Designing a minibinder against a WXG100 protein from Nakamurella

A tryptophan in the loop between two long helices is the most distinctive residue of this site. It is the W of the WXG motif that gives the target, a WXG100 protein from Nakamurella, its family name. The binder is a 91-residue minibinder with two helices joined by an acidic loop. All structures and binding effects described here are inferred by computation, and none has been measured.

Target sequence: MSLVGMDVDVVKGIGKDLGTQAQAIQTSINAINKLLDNAKQNWKGKDSDHFEQLWHGQYQGQMRKIQSDIEDLGKAAIKNAGEQERTSGSY

Starting binder sequence: MSKKGRKKLRKKAQKLMKNSDLRDFLADLIDFLKRIVKRMKDDDDDDDDPDKDRKKLIEDLEEIVDELFSIYVDFTSVYSKLKKFADDNRD

Computed backbone of the complex, before any changes:
Amino acid sequence: MSLVGMDVDVVKGIGKDLGTQAQAIQTSINAINKLLDNAKQNWKGKDSDHFEQLWHGQYQGQMRKIQSDIEDLGKAAIKNAGEQERTSGSY
Amino acid sequence: MSKKGRKKLRKKAQKLMKNSDLRDFLADLIDFLKRIVKRMKDDDDDDDDPDKDRKKLIEDLEEIVDELFSIYVDFTSVYSKLKKFADDNRD
Repeated sequence: MSLVGMDVDVVKGIGKDLGTQAQAIQTSINAINKLLDNAKQNWKGKDSDHFEQLWHGQYQGQMRKIQSDIEDLGKAAIKNAGEQERTSGSY
Repeated sequence: MSKKGRKKLRKKAQKLMKNSDLRDFLADLIDFLKRIVKRMKDDDDDDDDPDKDRKKLIEDLEEIVDELFSIYVDFTSVYSKLKKFADDNRD
């Protein structure tokens, strides 16, 4: 029942999970950019223009911002857990 | 001892939870991409031979949608862990 002594490991786990999500978001951004490069010659029309316009004009930037925010939180969680381990070791 | 570090971490977690729009954004992006895929498939049944390049483009986009949906699901799990951490350390 006592989870107090496990807060450090839980926080580290959260930080690692957030880092994995940031990587997955980066991979998805790269995949979409590669798809658009491959499609330039073979996908023409209103749908292609609309997707490229929304992706470059809005969605890519939002995904990069989300990636950055998640990565920063994950790093902060890992750093906080490391600081707690040093402090807790004096008891 | 990092009382400052824990407060900073808690604030970052709370900011991310207040911006629960991350899940809403991913859901909107997934829905938008699914509509694109559906329209590309509807156009593909039009008469001509299956265009190999267009069919590959559809498959690549479907893989991106699946990956984004996986991120959406996995983030929900991480979000729950993060919410529990923030609630347990509120005081």

In the starting model, the binder's first helix runs from the target's N80 past L73, I66, M63, Y59 and F51 to W43. Its second helix returns along the target's L35, I32, I25, L18 and I14. Each variant is compared with the parent sequence, meaning the best design up to that point.

If A to I at position 13 is introduced into the binder, predicted binding stays about the same. The alanine, in the first helix, only grazes the target's L73, while isoleucine rests against it. The fuller hydrophobic contact brings no clear benefit, and the parent sequence is unchanged.

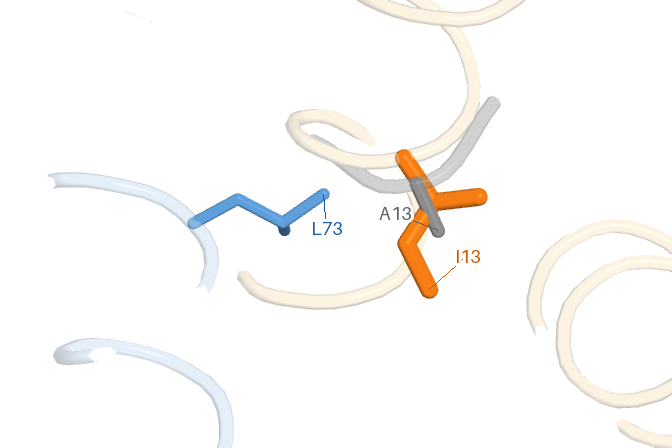
A to I at position 13 beside the target's L73, with the old side chain gray, the new one orange and target residues blue. These views use one predicted model apiece and draw its polar contacts as dashes; some don't hold up in repeat predictions, and the text doesn't count them.

Changing M to Y at position 1 and R to N at position 39 hurts predicted binding. In the parent, the terminal methionine brushes the target's E83, and R39 in the first helix forms a salt bridge with the target's D47. The variant cannot be placed reliably on the target. Asparagine is too short and lacks the charge to replace arginine, which may matter, but the mutations are not tested separately. Both are dropped.

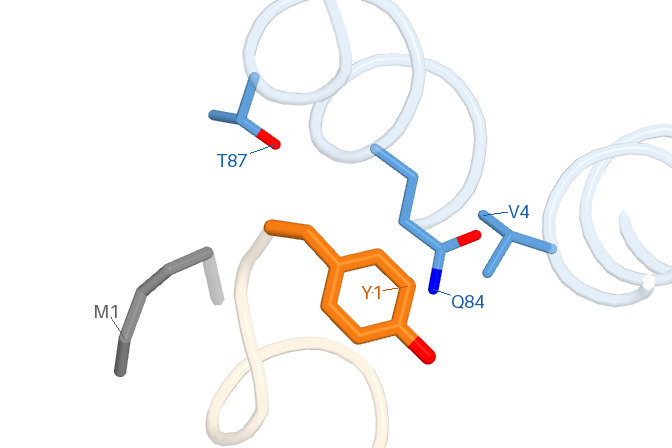
M to Y at position 1, with the target's V4, Q84 and T87.

L to F at position 29 is predicted to be strongly affinity-enhancing. From the first helix, leucine lies against the target's Y59 and M63. Phenylalanine keeps those contacts and also reaches I32 and W55, spanning both target helices. The larger ring probably fills a hydrophobic recess that leucine leaves partly empty. This variant becomes the parent sequence.

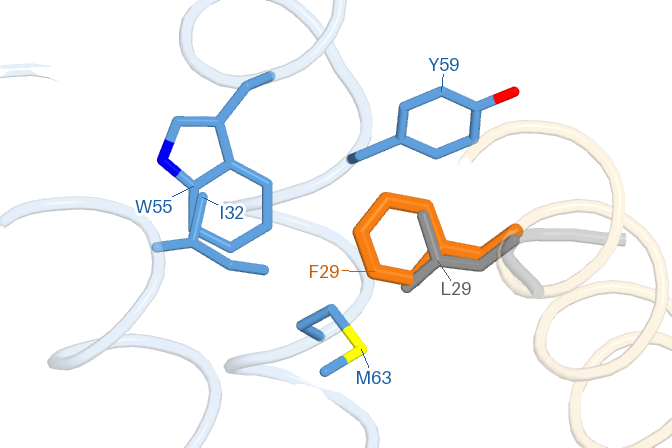
L to F at position 29 among the target's I32, W55, Y59 and M63.

For L to A at position 16, the computed result is parity with the parent sequence. This first-helix leucine makes only light contact with the target's D69 and L73, and alanine still skims L73. The extra carbons seem to contribute little. The parent keeps its leucine.

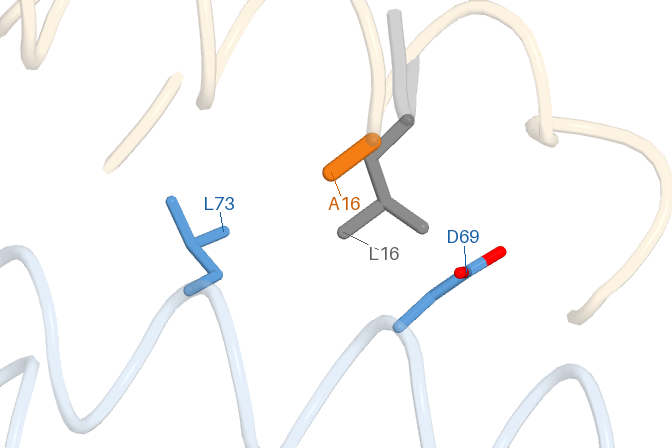
L to A at position 16 near the target's D69 and L73.

Together, K to Q at position 15, I to L at position 36, D to I at position 49 and I to T at position 71 push predicted binding upward. Position 15 has no lasting target contact with either residue. L36, in the first helix, retains the contact with the target's W43 and adds the target's D47 and F51. I49 brings a hydrophobic loop residue against W43, where aspartate made no stable contact. T71, in the second helix, stays on the target's I25 but gives up A24.

Nearby, the binder's D47 gains a hydrogen bond to the target's W43, although the binder's D45 comes close to the like charge of the target's D47. Better enclosure of the tryptophan is a possible explanation, but no single mutation can be credited. All four are carried forward.

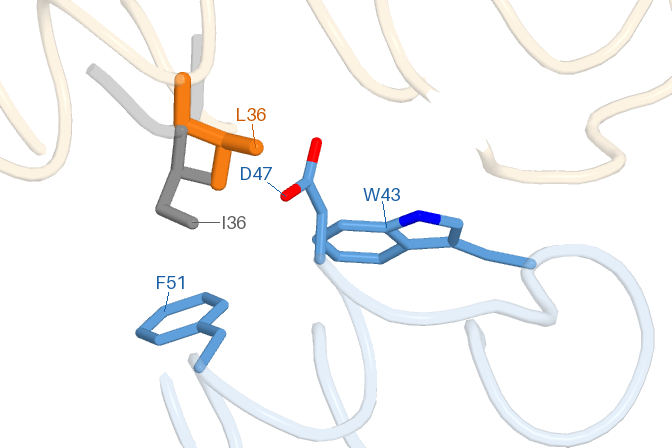
I to L at position 36, with the target's W43, D47 and F51.

If D to G at position 48, D to F at position 60 and F to S at position 75 are introduced, binding is expected to weaken sharply. In the parent, the binder's loop residue D48 makes a backbone hydrogen bond with the target's K44. In the second helix, D60 grazes the target's L35 and F75 lies against its I70. The variant yields no trustworthy model of the complex. A looser loop or the missing aromatic ring could be responsible, and none of the three mutations is kept.

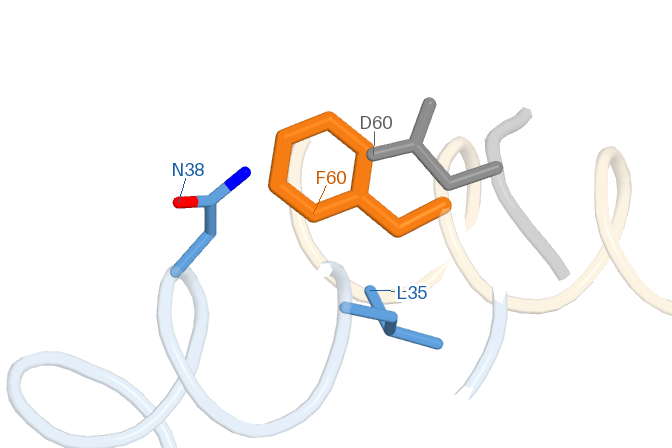
D to F at position 60 near the target's L35 and N38.

Changing A to K at position 13 is neutral for predicted binding. Lysine, like alanine, makes only glancing contact with the target's L73. Small, hydrophobic and charged residues all fare alike here, which suggests a tolerant position at the edge of the interface. Alanine stays.

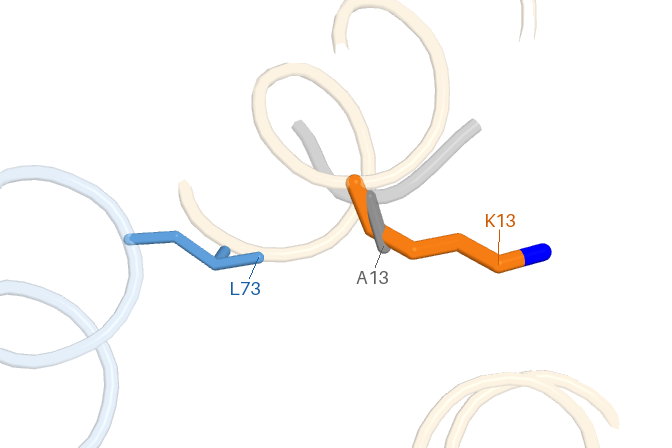
A to K at position 13 beside the target's L73.

The combination of L to H at position 16 and L to W at position 33 is predicted to be affinity-reducing. Histidine trades the leucine's contact with the target's L73 for one with D69. Tryptophan, further along the first helix, keeps the contact with the target's F51 and adds I32. Since alanine is tolerated at position 16, losing the leucine is unlikely to be the whole explanation. A poorly suited polar ring at 16 or crowding at 33 could contribute. Neither mutation is retained.

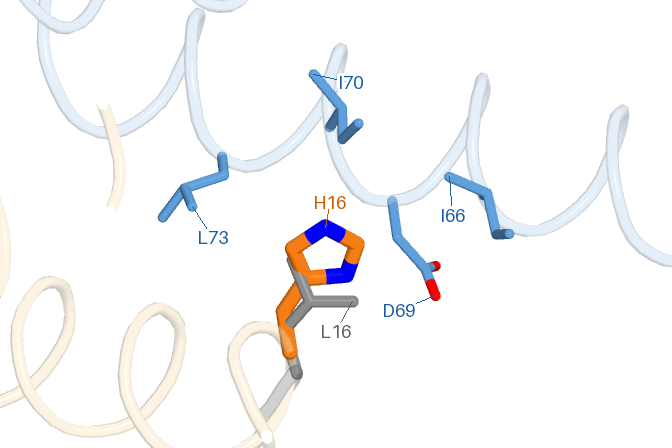
L to H at position 16, with the target's I66, D69, I70 and L73.

For V to S at position 78, the computed result is a gain over the parent sequence. This second-helix valine sits against the target's D17 and L18. Serine keeps L18 and forms a hydrogen bond with Q21, while the binder's T71 and F75 pick up contacts with Q21 and L18 respectively. A small hydroxyl appears to suit this partly polar patch and may let the helix settle closer. The serine is carried forward.

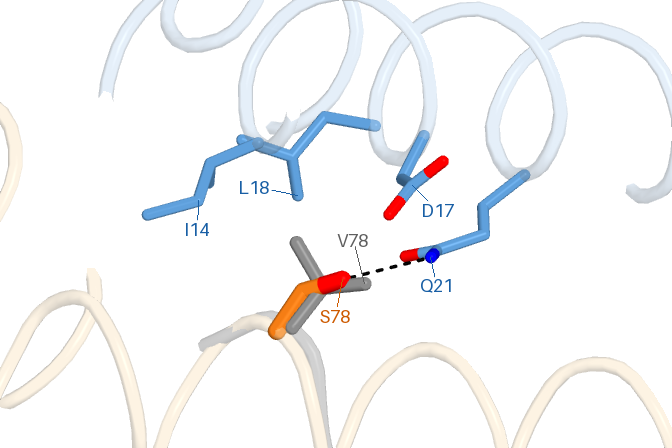
V to S at position 78, with the target's I14, D17, L18 and Q21.

As a group, M to S at position 1, G to S at position 5 and L to N at position 22 raise predicted binding. Neither serine holds a steady contact, so the binder's tip gives up its hold on the target's V11 and its backbone hydrogen bonds to N80 and Q84. In the first helix, N22 keeps the leucine's contact with the target's I66, loses I70 and hydrogen bonds to D69.

The binder's K8 also gains a salt bridge with the target's E83, and its L26 meets M63. An amide seems well matched to the boundary between hydrophobic and acidic surface, though its own share of the gain is unknown. All three mutations enter the parent sequence.

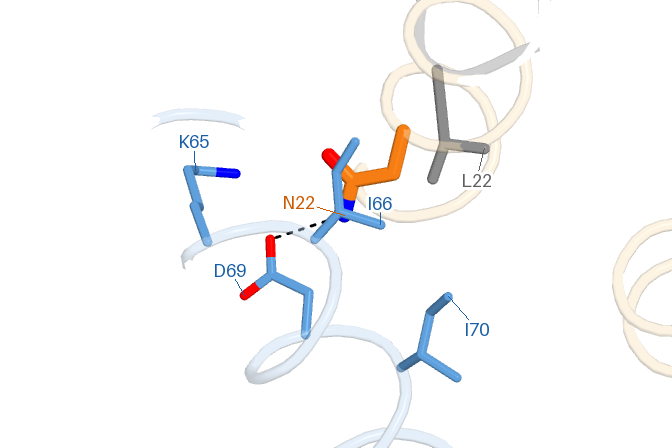
L to N at position 22, with the target's K65, I66, D69 and I70.

If K to L at position 12, L to A at position 16 and R to K at position 39 are introduced, predicted binding is essentially unchanged. L12, in the first helix, adds the target's A76 and A77 to the lysine's contact with N80. A16 has less contact with the target's L73, and K39 preserves the salt bridge to the target's D47. The binder's F85 loses the target's V11. These effects may offset one another or may all be small. The parent sequence stands.

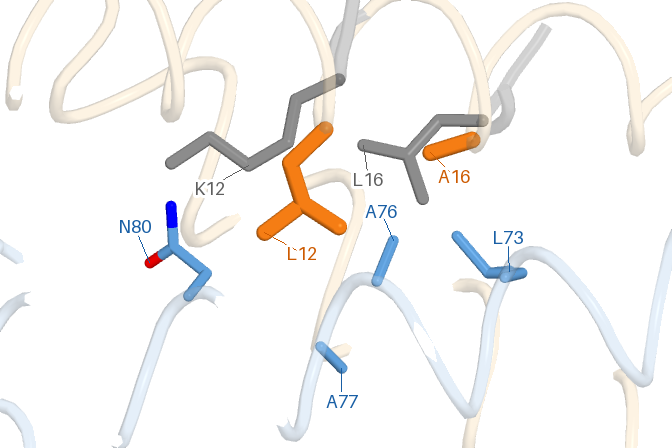
K to L at position 12 and L to A at position 16, with the target's L73, A76, A77 and N80.

Changing K to L at position 12 and F to L at position 25 helps predicted binding. L12 leaves the target's N80 for A76 and A77, whose small methyl groups offer a natural surface for leucine. Further along the first helix, F25 lies across the target's Y59, Q62, M63 and I66, whereas L25 only brushes Q62 and I66.

Elsewhere, the binder's K4, K8 and Q15 meet the target's E83, N80 and D72 respectively, and the K8 salt bridge is lost. The helix may be seated slightly differently, but the contacts do not assign the gain to either mutation. Both are carried forward.

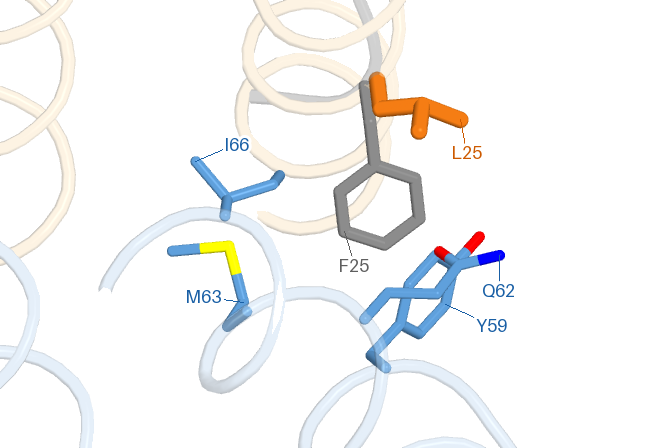
F to L at position 25, with the target's Y59, Q62, M63 and I66.

L to F at position 25 with L to I at position 68 is predicted to be affinity-neutral. The ring regains the target's Y59, Q62, M63 and I66, and second-helix position 68 touches the target's S28 with either side chain. A salt bridge from the binder's K18 to the target's D72 disappears. The broad contact made by F25 again brings no evident advantage, and the parent keeps both leucines.

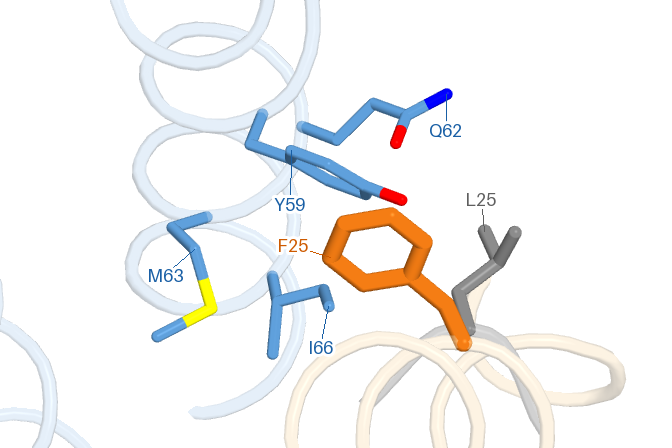
L to F at position 25 against the target's Y59, Q62, M63 and I66.

For L to I at position 61, F to Y at position 75 and L to R at position 82, the computed result is a large loss relative to the parent sequence. All three lie in the second helix. In the parent, L61 contacts the target's L35 and F51, F75 contacts L18 and I70, and L82 sits among I14, L73 and A77. The variant has no dependable bound arrangement. Placing a charge and a hydroxyl in such hydrophobic surroundings is a plausible cause, although the mutations are not separated. All are discarded.

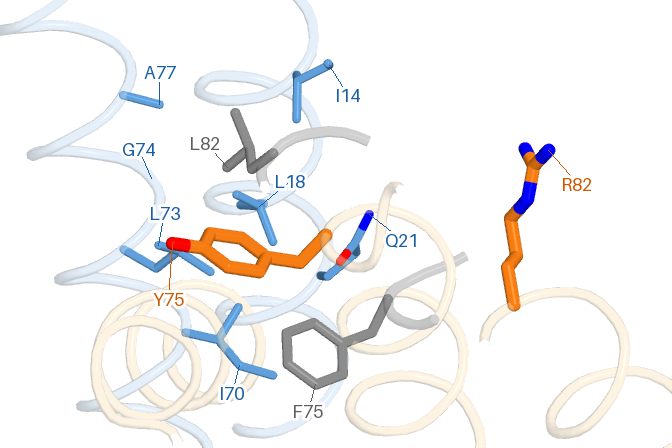
L to R at position 82 and F to Y at position 75, laid onto the parent's pose near the target's I14, L18, I70, L73 and A77.

F to Y at position 32 leaves predicted binding where it is. Either ring, projecting from the first helix, rests against the target's F51, L54 and Y59. There appears to be room for the hydroxyl but no reward for it, so phenylalanine stays.

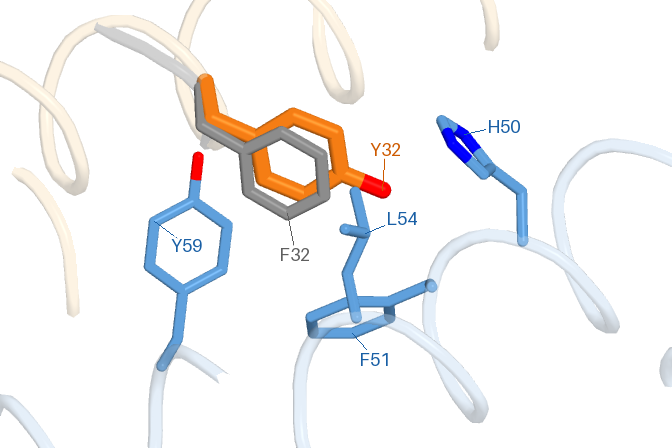
F to Y at position 32, with the target's H50, F51, L54 and Y59.

If I to E at position 49 is introduced, binding is expected to stay about the same. Glutamate gives up the isoleucine's contact with the target's W43, and the binder's D47 loses its hydrogen bond to that tryptophan. The binder's D43 replaces D45 as the like charge near the target's D47. These loop contacts seem dispensable, which argues against I49 alone explaining the earlier four-mutation gain. The parent retains isoleucine.

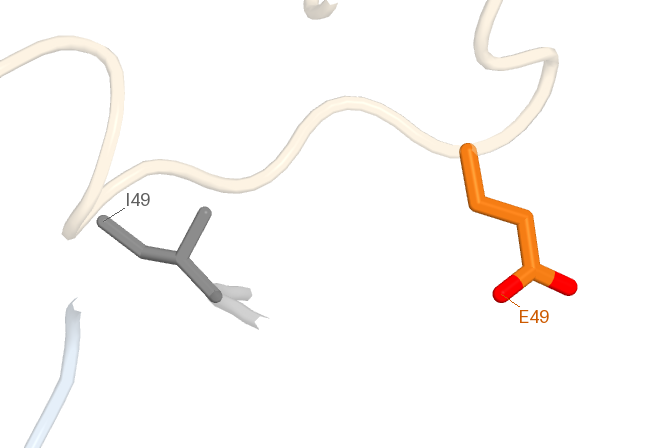
I to E at position 49, with the old binder laid onto the new pose and no target residue close enough to draw.

Changing L to V at position 36 makes no real difference to predicted binding. The shorter valine keeps the target's F51 but no longer reaches W43. At the far end of the interface, the binder's K81 and N89 pick up the target's M6 and L3, while its K18 loses the salt bridge to D72. Direct contact between position 36 and the tryptophan appears optional. Leucine stays.

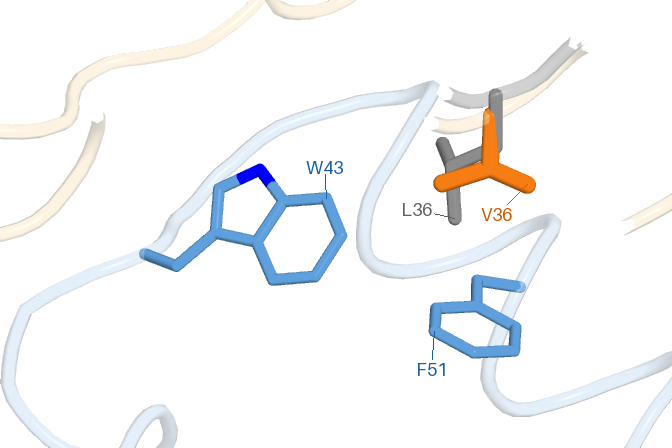
L to V at position 36 beside the target's W43 and F51.

S to T at position 1 is predicted to be affinity-neutral. The terminal serine skims the target's E83 and T87, while threonine makes a backbone hydrogen bond with the target's M1 and touches L3. Chain ends are often mobile, which may be why this change of partners counts for little. The parent keeps serine.

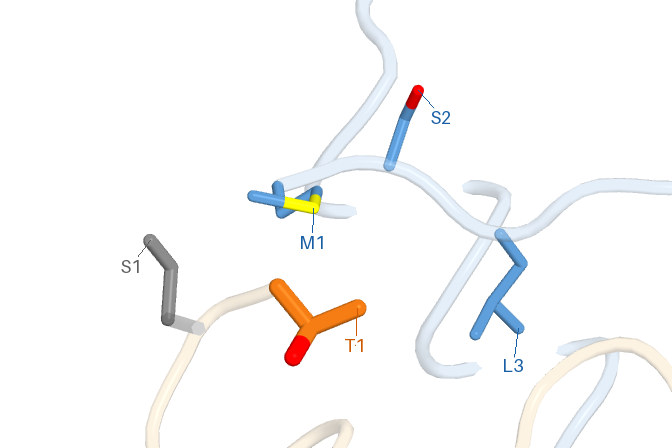
S to T at position 1, with the old binder laid onto the new pose beside the target's M1, S2 and L3.

For L to I at position 36, the computed result is parity with the parent sequence. Like valine, isoleucine holds the target's F51 and loses W43, and the binder's R39 gains closer contact with the target's D47. All three aliphatic residues seem adequate, so L36 alone is also unlikely to explain the four-mutation gain. The parent sequence is unchanged.

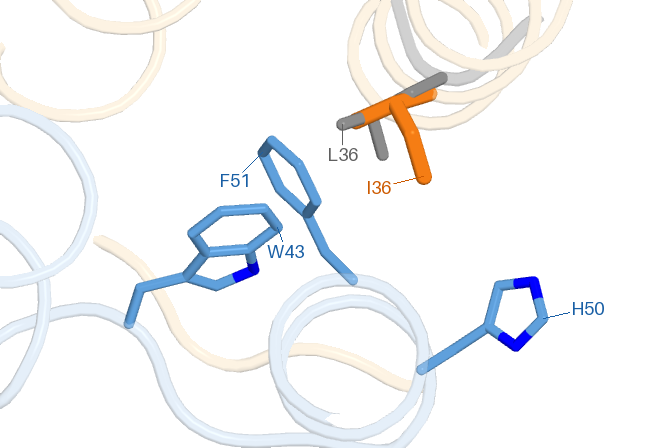
L to I at position 36, with the target's W43, H50 and F51.

The best design overall is the variant that introduced K to L at position 12 and F to L at position 25. It also carries S1, S5, Q15, N22, F29, L36, I49, T71 and S78. It is predicted to bind far better than the starting design, and its interface is modelled with confidence.

Final binder sequence: SSKKSRKKLRKLAQQLMKNSDNRDLLADFIDFLKRLVKRMKDDDDDDDIPDKDRKKLIEDLEEIVDELFSTYVDFTSSYSKLKKFADDNRD

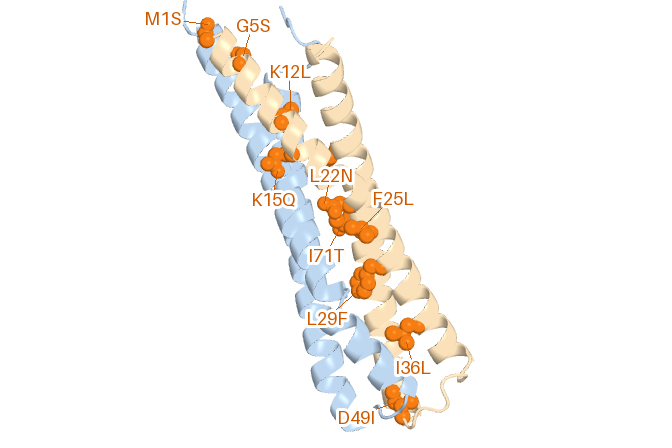
The final complex, with the target pale blue, the binder pale orange and side chains that differ from the start as orange spheres.

The predictions favor a binder that covers the long hydrophobic surface of both target helices. The clearest preference is for phenylalanine at binder position 29, reaching the target's I32, W55, Y59 and M63. Beside it, position 32 accepts phenylalanine or tyrosine, and position 36 accepts leucine, isoleucine or valine against the target's F51. In the second helix, the binder's L61, F75 and L82 are best preserved, though the evidence comes only from combined mutations.

Along the margins, the predictions favor polar side chains with a partner. Serine at binder position 78, facing the target's Q21, is supported by a single mutation. Asparagine at 22 by the target's D69 and leucine at 12 over its A76 and A77 are supported only as parts of groups. Arginine or lysine at 39 maintains the salt bridge to the target's D47.

Binder positions 1, 13 and 49 show little preference among the residues tested alone, and position 25 does not appear to need a ring. The models argue against combinations that bring charge or polarity into the second helix's hydrophobic face, remove the positive charge at 39, or pair histidine at 16 with tryptophan at 33. Extra contact alone is a poor guide to predicted binding, even around the target's conspicuous W43.